The target is RNA pseudouridylate synthase from Butyrivibrio.

Target sequence: MKKDIIVYEDDNIIVCNKPVGMPSQSDRTFEQDLVSYVLTHRTEQNEPAYAAIINRLDKPVGGLVLFAKNKKAAAGLSAVSGEHGIEKNYYALVKGSPCDKGEFTDYLLKDGKNNISTVTDKDTKGSKKAVLLYEKLGEKTIDGEKYSLMRVRLLTGRHHQIRVQFSHHGYPLYGDIKYNSDFRNRRDVSPALFAYHLSFKNPVGADRITVEAEPESEIFRL

Starting binder sequence: GYIALFGKFKNGYFADVTDEDDPDFEIIFFLGKNEDLSEEEMYEKLKEIGDDVFGEEIEAEYEDEE

Predicted complex (target, then binder):
Amino acid sequence: MKKDIIVYEDDNIIVCNKPVGMPSQSDRTFEQDLVSYVLTHRTEQNEPAYAAIINRLDKPVGGLVLFAKNKKAAAGLSAVSGEHGIEKNYYALVKGSPCDKGEFTDYLLKDGKNNISTVTDKDTKGSKKAVLLYEKLGEKTIDGEKYSLMRVRLLTGRHHQIRVQFSHHGYPLYGDIKYNSDFRNRRDVSPALFAYHLSFKNPVGADRITVEAEPESEIFRL
Amino acid sequence: GYIALFGKFKNGYFADVTDEDDPDFEIIFFLGKNEDLSEEEMYEKLKEIGDDVFGEEIEAEYEDEE
Repeated sequence: MKKDIIVYEDDNIIVCNKPVGMPSQSDRTFEQDLVSYVLTHRTEQNEPAYAAIINRLDKPVGGLVLFAKNKKAAAGLSAVSGEHGIEKNYYALVKGSPCDKGEFTDYLLKDGKNNISTVTDKDTKGSKKAVLLYEKLGEKTIDGEKYSLMRVRLLTGRHHQIRVQFSHHGYPLYGDIKYNSDFRNRRDVSPALFAYHLSFKNPVGADRITVEAEPESEIFRL
Repeated sequence: GYIALFGKFKNGYFADVTDEDDPDFEIIFFLGKNEDLSEEEMYEKLKEIGDDVFGEEIEAEYEDEE
């Protein structure tokens, strides 16, 4: 069944469930992207063609993306941006069997030329601290290999963070052609990673807003 | 302080605002469609965002025009 891209909207914010393969924004292409979708939606609703994107997902990664519809909402969301203000949770299917619960703290360096990130020493120029928490939900076997379904809470939002940190620690994601050598020559897969949960303080009120979505792919089923 | 990279986005403009003192901070604003903004008008838009959203000025860099 088709799913609507916009899954929550009020006067101040929009939350989208981004399809796998759609970029969050497309800098130099006429490719359909999520920002353009939101701007068109607003124009069709006779609203200002204005959006502020608060979090982004990699092109092959599906799930929830938060936009502010006006400057007041952007101000409220910017005041709580980062580790403690917006709660972001993902499902990730990783190779192997990590501990039932844990934390990865690393320093990541983005290589914009090759569109990858690597783990570095903290003293490396340009590196940025990257922290995530994880919890194992279960295990399954795919093509004779053990995988673990993880719930991942991001405390920072670095480029490719979940993908590179899990790979660095020995648990690369299923389907990740950049960080999992098992898939390096495949063009028909995406990383098994989905942003299923966003929770944040209403930028113009006292209540808390929580949005959840379920991934369509059966890869995330135990 | 806040720094912005300002440039074209399809039929409109973007302002990618970062904080020199907080590497976790980034908000990208997307403005209108089919607007032909002068450099002066773009800086005026950034001043509005700085004042209205952040309560302070944003130091701007204009992305290469072609």

All structures and binding outcomes here are computed predictions, with no experimental measurement behind them.

The first variant combined F9A, I27A and F29V, and computed binding fell sharply. Binder loop residue F9 had rested against target V35, while I27 and F29, in the binder's third strand, had touched target S78 and target Y50, A52 and A74, respectively. Shrinking all three probably removed too much nonpolar surface. The variant could not be placed reliably, and the starting design was kept.

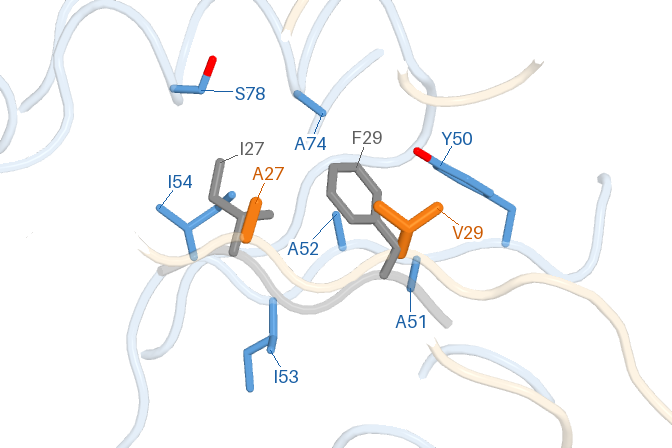
F29V and I27A, overlaid on the earlier pose near target Y50, A52 and S78, with old side chains gray, new ones orange and target residues blue. Each close-up shows one of several predicted models, with close polar atoms joined by dashes; the description keeps to bonds found in a majority of the models.

I28H with D52E also ranked far worse. Binder I28 had made a backbone hydrogen bond with target I53 and lain against I53 and R56, while D52, in the binder's first helix, formed a salt bridge with target K71. Glutamate preserves that charge, so the polar histidine beside a hydrophobic residue is the likelier cause, although no dependable pose emerged to confirm it.

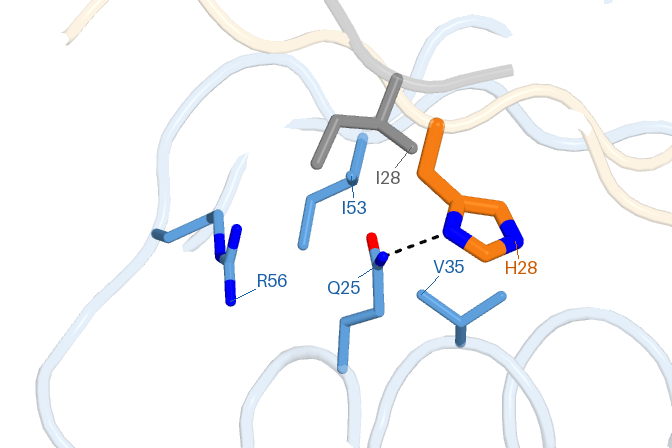
I28H beside target Q25, V35, I53 and R56.

The calculation strongly disfavored F25S with E48Y. Binder F25 had covered target S78 from a loop, and helix residue E48 had paired with target K71. Serine offers little surface and tyrosine no negative charge, so either loss could have contributed to the uncertain placement.

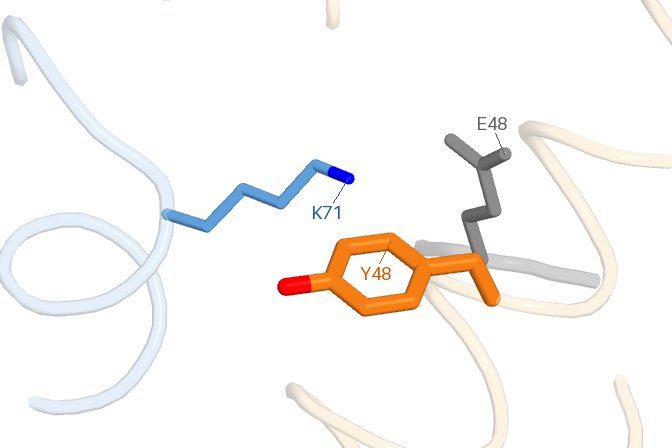
E48Y near target K71, overlaid on the earlier pose.

With F9T and G32V, computed binding went down. Threonine has less reach toward target V35 than phenylalanine. Binder G32, in the third strand, had bonded to the backbone of target A49, and a branched side chain might crowd that pairing. The resulting pose was too doubtful to test either idea.

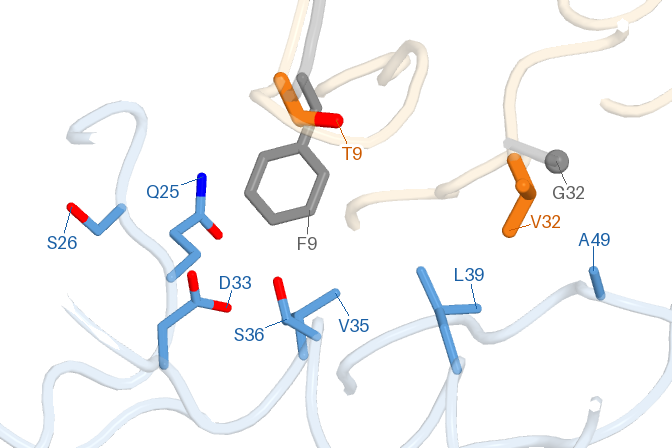
G32V and F9T with target V35, L39 and A49.

K10E together with F25E ranked worse, again without a settled pose. Binder loop residue K10 had touched target T29, hydrogen-bonded to the backbone of E31 and formed a salt bridge with D33. Reversing its charge could repel target D33, while F25E removed the ring beside target S78.

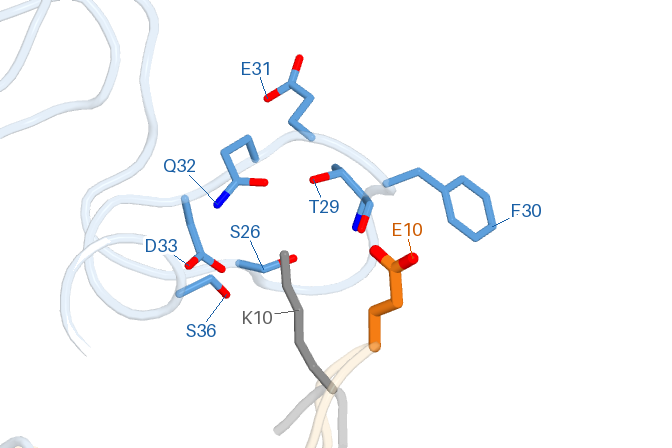
K10E among target T29, E31 and D33.

A60V alone improved the modelled interface and gave the best design so far. Neither residue at this position in the binder's fourth strand made steady contact with the target, so the effect was presumably indirect. Binder F9, N11 and I49 gained contacts with target L39, S36 and Y50, respectively, whereas binder F29 lost target A74 and binder E48 lost its salt bridge. That charge pair was evidently dispensable.

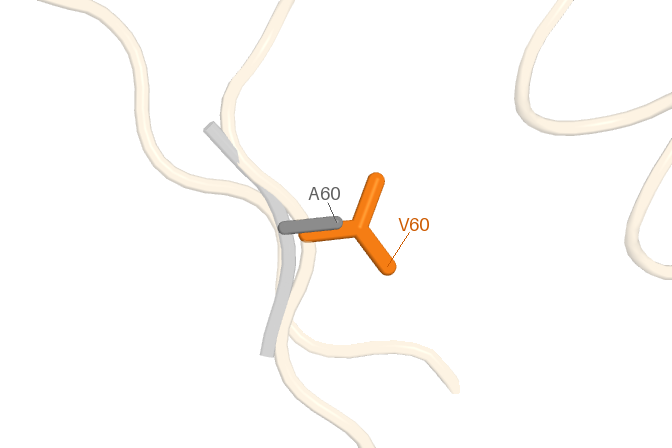
A60V, with no target residue close enough to be drawn.

Adding K10Q and F29Y to that design made it rank far worse, with no reliable placement. Binder K10 had retained only its bond to the backbone of target E31, and F29 had lain against target Y50 and A52. The added hydroxyl may have suited this largely nonpolar patch poorly, but the two substitutions were not separated.

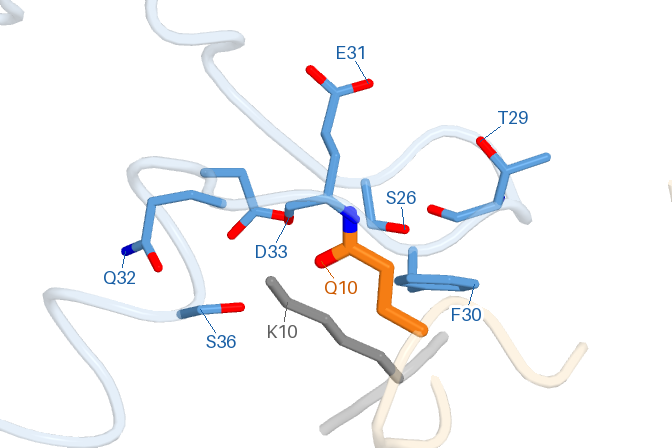
K10Q near target T29, E31 and D33, overlaid on the earlier pose.

Computed binding went up with K10S, N11A and N34D, and all three were carried forward. In place of the bond to target E31, binder S10 hydrogen-bonded to the S26 backbone and to D33 and S36 of the target, and touched T29. A short hydroxyl side chain may have let the loop settle closer. Binder A11 exchanged asparagine's hydrogen bond to target S36 for packing, and F9 reached target Q25. Binder loop position 34 had no steady contact before or after.

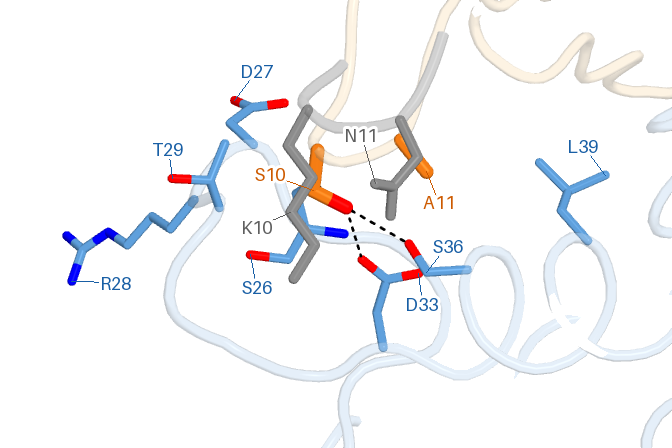
K10S and N11A beside target S26, T29, D33 and S36.

The modelled interface deteriorated greatly with F25Y, F30I and L31W. Binder F30 had sat among target Q25, V35 and I53 while bonding to the A51 backbone; binder L31 had touched target Y50, and F25 target S78. Isoleucine's branching near the backbone or tryptophan's bulk might have disturbed the paired strand, though the pose was too uncertain to tell.

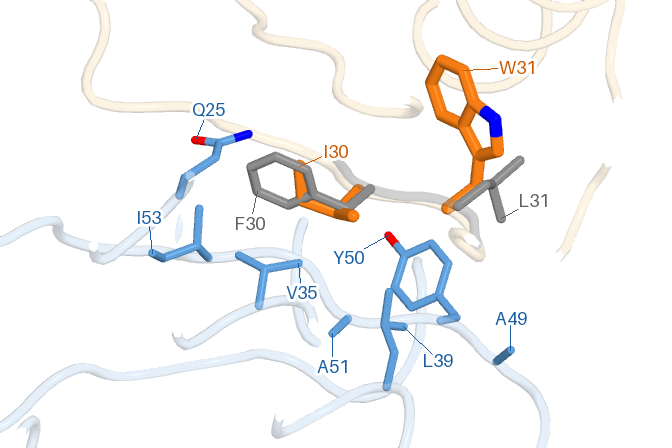
F30I and L31W with target V35, Y50, A51 and I53.

S10V, F29L and F30W were strongly disfavored as well, leaving no trustworthy pose. Valine removed the hydroxyl that binder S10 had offered to target D33 and S36. Leucine replaced the ring beside target Y50, and tryptophan may have been too large for the space between target V35 and I53.

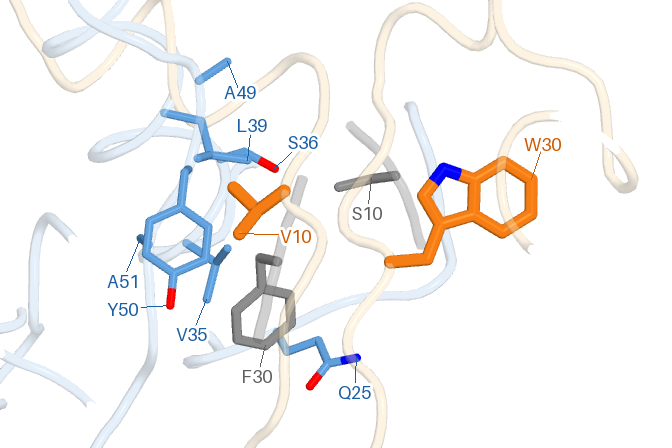
S10V and F30W near target V35, S36 and A51, overlaid on the earlier pose.

F30L with G50A ranked better and became the best design so far. Binder L30 kept the backbone bond to target A51 and the contacts with V35 and I53, trading Q25 for packing against A51. Leucine thus seemed to fit this hydrophobic site well. Binder A50 made no steady target contact, but alanine generally stabilizes a helix relative to glycine, so either substitution could have helped. Elsewhere, binder P23 and D24 gained contacts along target T156 to R158, while S10 lost its bonds to target S26 and F9 left target Q25.

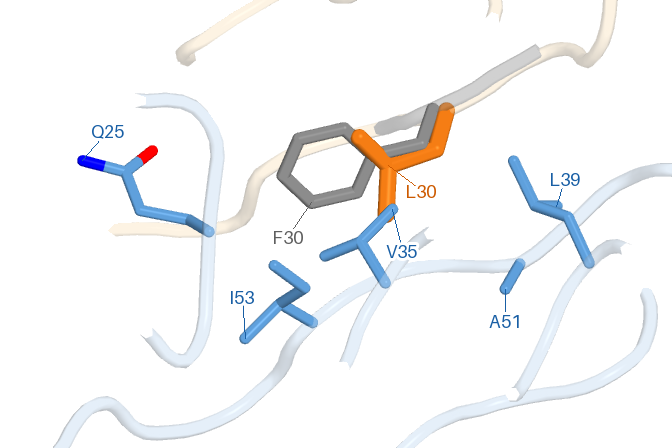
F30L among target Q25, V35, A51 and I53.

Computed binding dropped steeply with D24G, L30M and I49P, and the binder's position became uncertain. Glycine removed the salt bridge from binder D24 to target R158, and flexible methionine replaced the leucine beside target V35 and I53. Binder I49 had touched target Y50 and K71; proline there could have broken the helix.

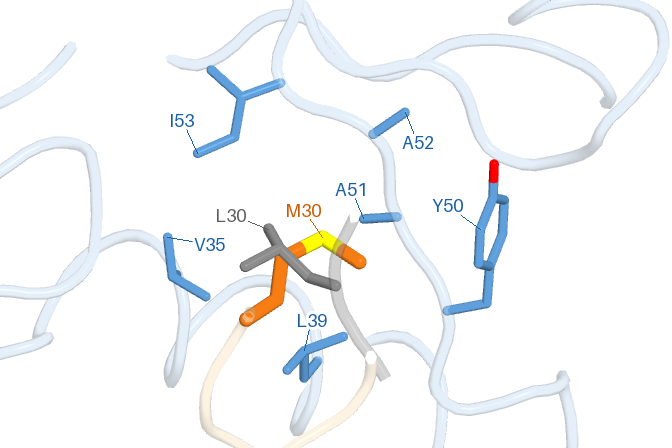
L30M near target V35, A51 and I53, overlaid on the earlier pose.

The variant with E26D, F29S and G32S ranked far worse and could not be positioned with confidence. Aspartate shortened the binder loop side chain that had paired with target R56, and a serine was introduced where the binder backbone met target A49. Losing the F29 ring from target Y50 and A52 was the most drastic chemical change and a plausible cause.

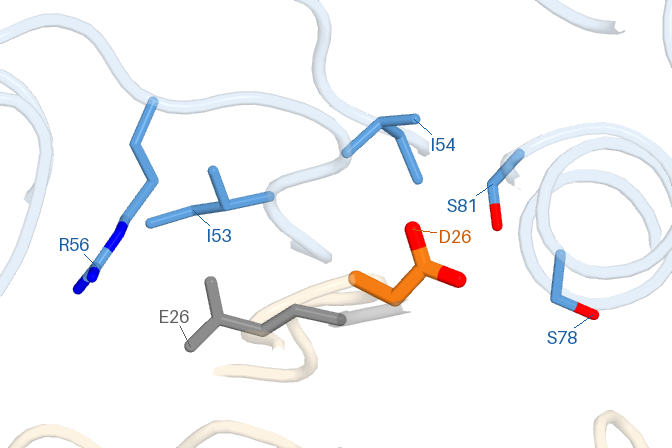
E26D near target I54 and R56, overlaid on the earlier pose.

D24E, I28K and F29D made the modelled interface much worse. Binder D24 was lengthened but kept the charge that had attracted target R158. The other substitutions put charges where binder I28 had met target Q25 and I53, and F29 target Y50 and A52. Burying charges is costly, which may explain why no convincing pose remained.

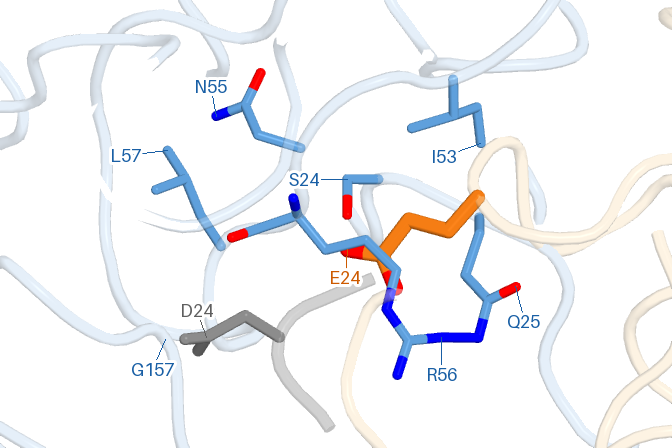
D24E near target R56 and G157, overlaid on the earlier pose.

F9N on its own lowered computed binding. The phenylalanine had nestled against target Q32 and V35, whereas asparagine only grazed target Q25 and S26. This isolated substitution suggested that the binder loop benefits from a large nonpolar side chain here, consistent with the earlier variants containing alanine and threonine.

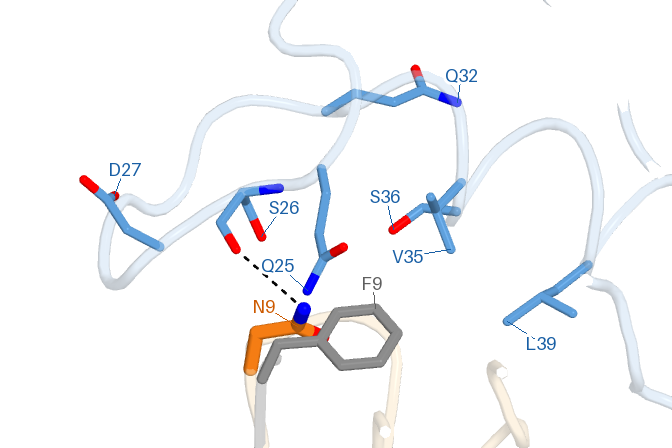
F9N with target Q25, S26, Q32 and V35.

The calculation favored L5I, E20K and E26F, and all three were kept. Binder F26 gave up glutamate's salt bridge with target R56 but spread across I54, N55 and R56. An aromatic ring can lie against arginine, so broader packing may have outweighed the lost charge pair. Binder I27 moved from target S78 to A52, and I28 gained target T29. Positions 5 and 20, in the binder's first strand and a loop, had no steady contacts, though indirect contributions remained possible.

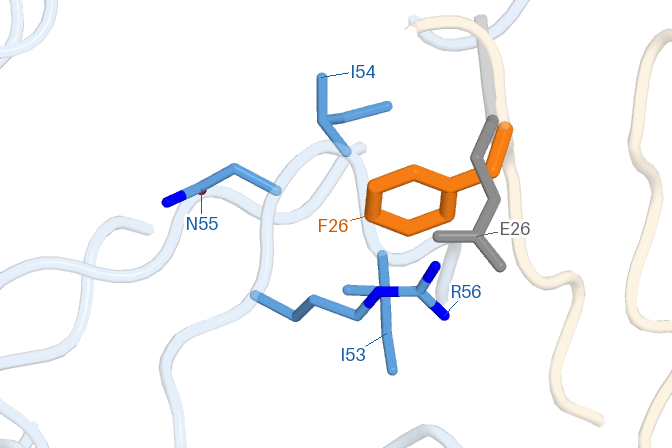
E26F beside target I53, I54, N55 and R56.

With F14H, P23K and V53S, computed binding went down sharply. F14, in the binder's second strand, had covered target R28 and F30, but histidine merely brushed target Q25. Binder helix residue V53 had packed against target K71, A74 and A75, whereas serine only skimmed K71 and A75. Binder position 23 stayed marginal, shifting from target K128 to R158. The loss of two nonpolar side chains probably mattered most. Binder S10 regained its bonds to target S26 and F9 returned to Q25, but binder K8 lost target R28 and F9 lost target F30 and Q32.

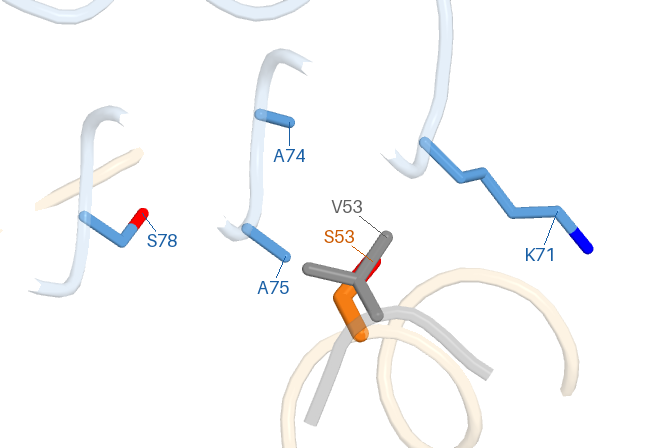
V53S near target K71, A74, A75 and S78.

P23F, F29S and L30Y ranked far worse. Binder F23 only grazed target R158. Binder S29 touched and hydrogen-bonded to target Y50 but lost A52, while Y30 hydrogen-bonded to target Q25 and kept the A51 backbone bond but lost packing against target F30 and A51. Binder residues 8 to 10 shifted as in the preceding variant. The new hydrogen bonds apparently did not compensate for the lost nonpolar contacts.

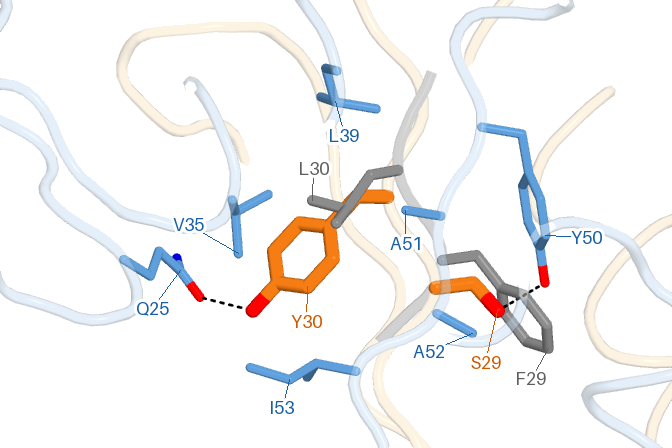
L30Y and F29S with target Q25, Y50, A52 and I53.

The best design overall carried L5I, K10S, N11A, E20K, E26F, F30L, N34D, G50A and A60V. It ranked far better than the start, and its interface was predicted with confidence.

Final binder sequence: GYIAIFGKFSAGYFADVTDKDDPDFFIIFLLGKDEDLSEEEMYEKLKEIADDVFGEEIEVEYEDEE

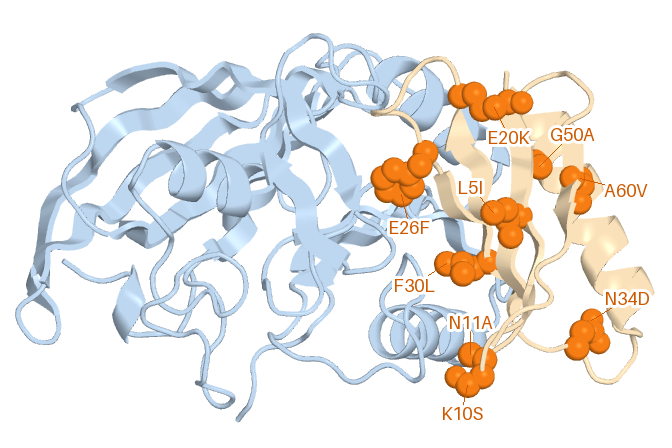
The final complex, with the target pale blue, the binder pale orange and side chains that differ from the start as orange spheres.

Against this target, the predictions favor a strand whose residues 28, 30 and 32 pair with the backbone of target I53, A51 and A49. Its side chains are best kept hydrophobic: isoleucines at 27 and 28, phenylalanine at 29 against target Y50 and A52, and leucine at 30 between target V35 and I53, followed by L31 and a glycine. Around it, the favored binder has aromatic rings at 9, 14 and 26, facing target V35, R28 and R56, respectively, small residues at 10 and 11, and nonpolar I49 and V53 near target K71. Acidic binder residues 24, 52 and 63 complement target R158, K71 and R28.

The calculations argue against polar or charged replacements at the hydrophobic positions, shrinking F9 or F29, and proline in the helix. Most of these preferences come from combined substitutions and are tentative. Only the cost of F9N and the benefit of A60V were isolated, the latter showing that positions away from the target can also raise predicted binding.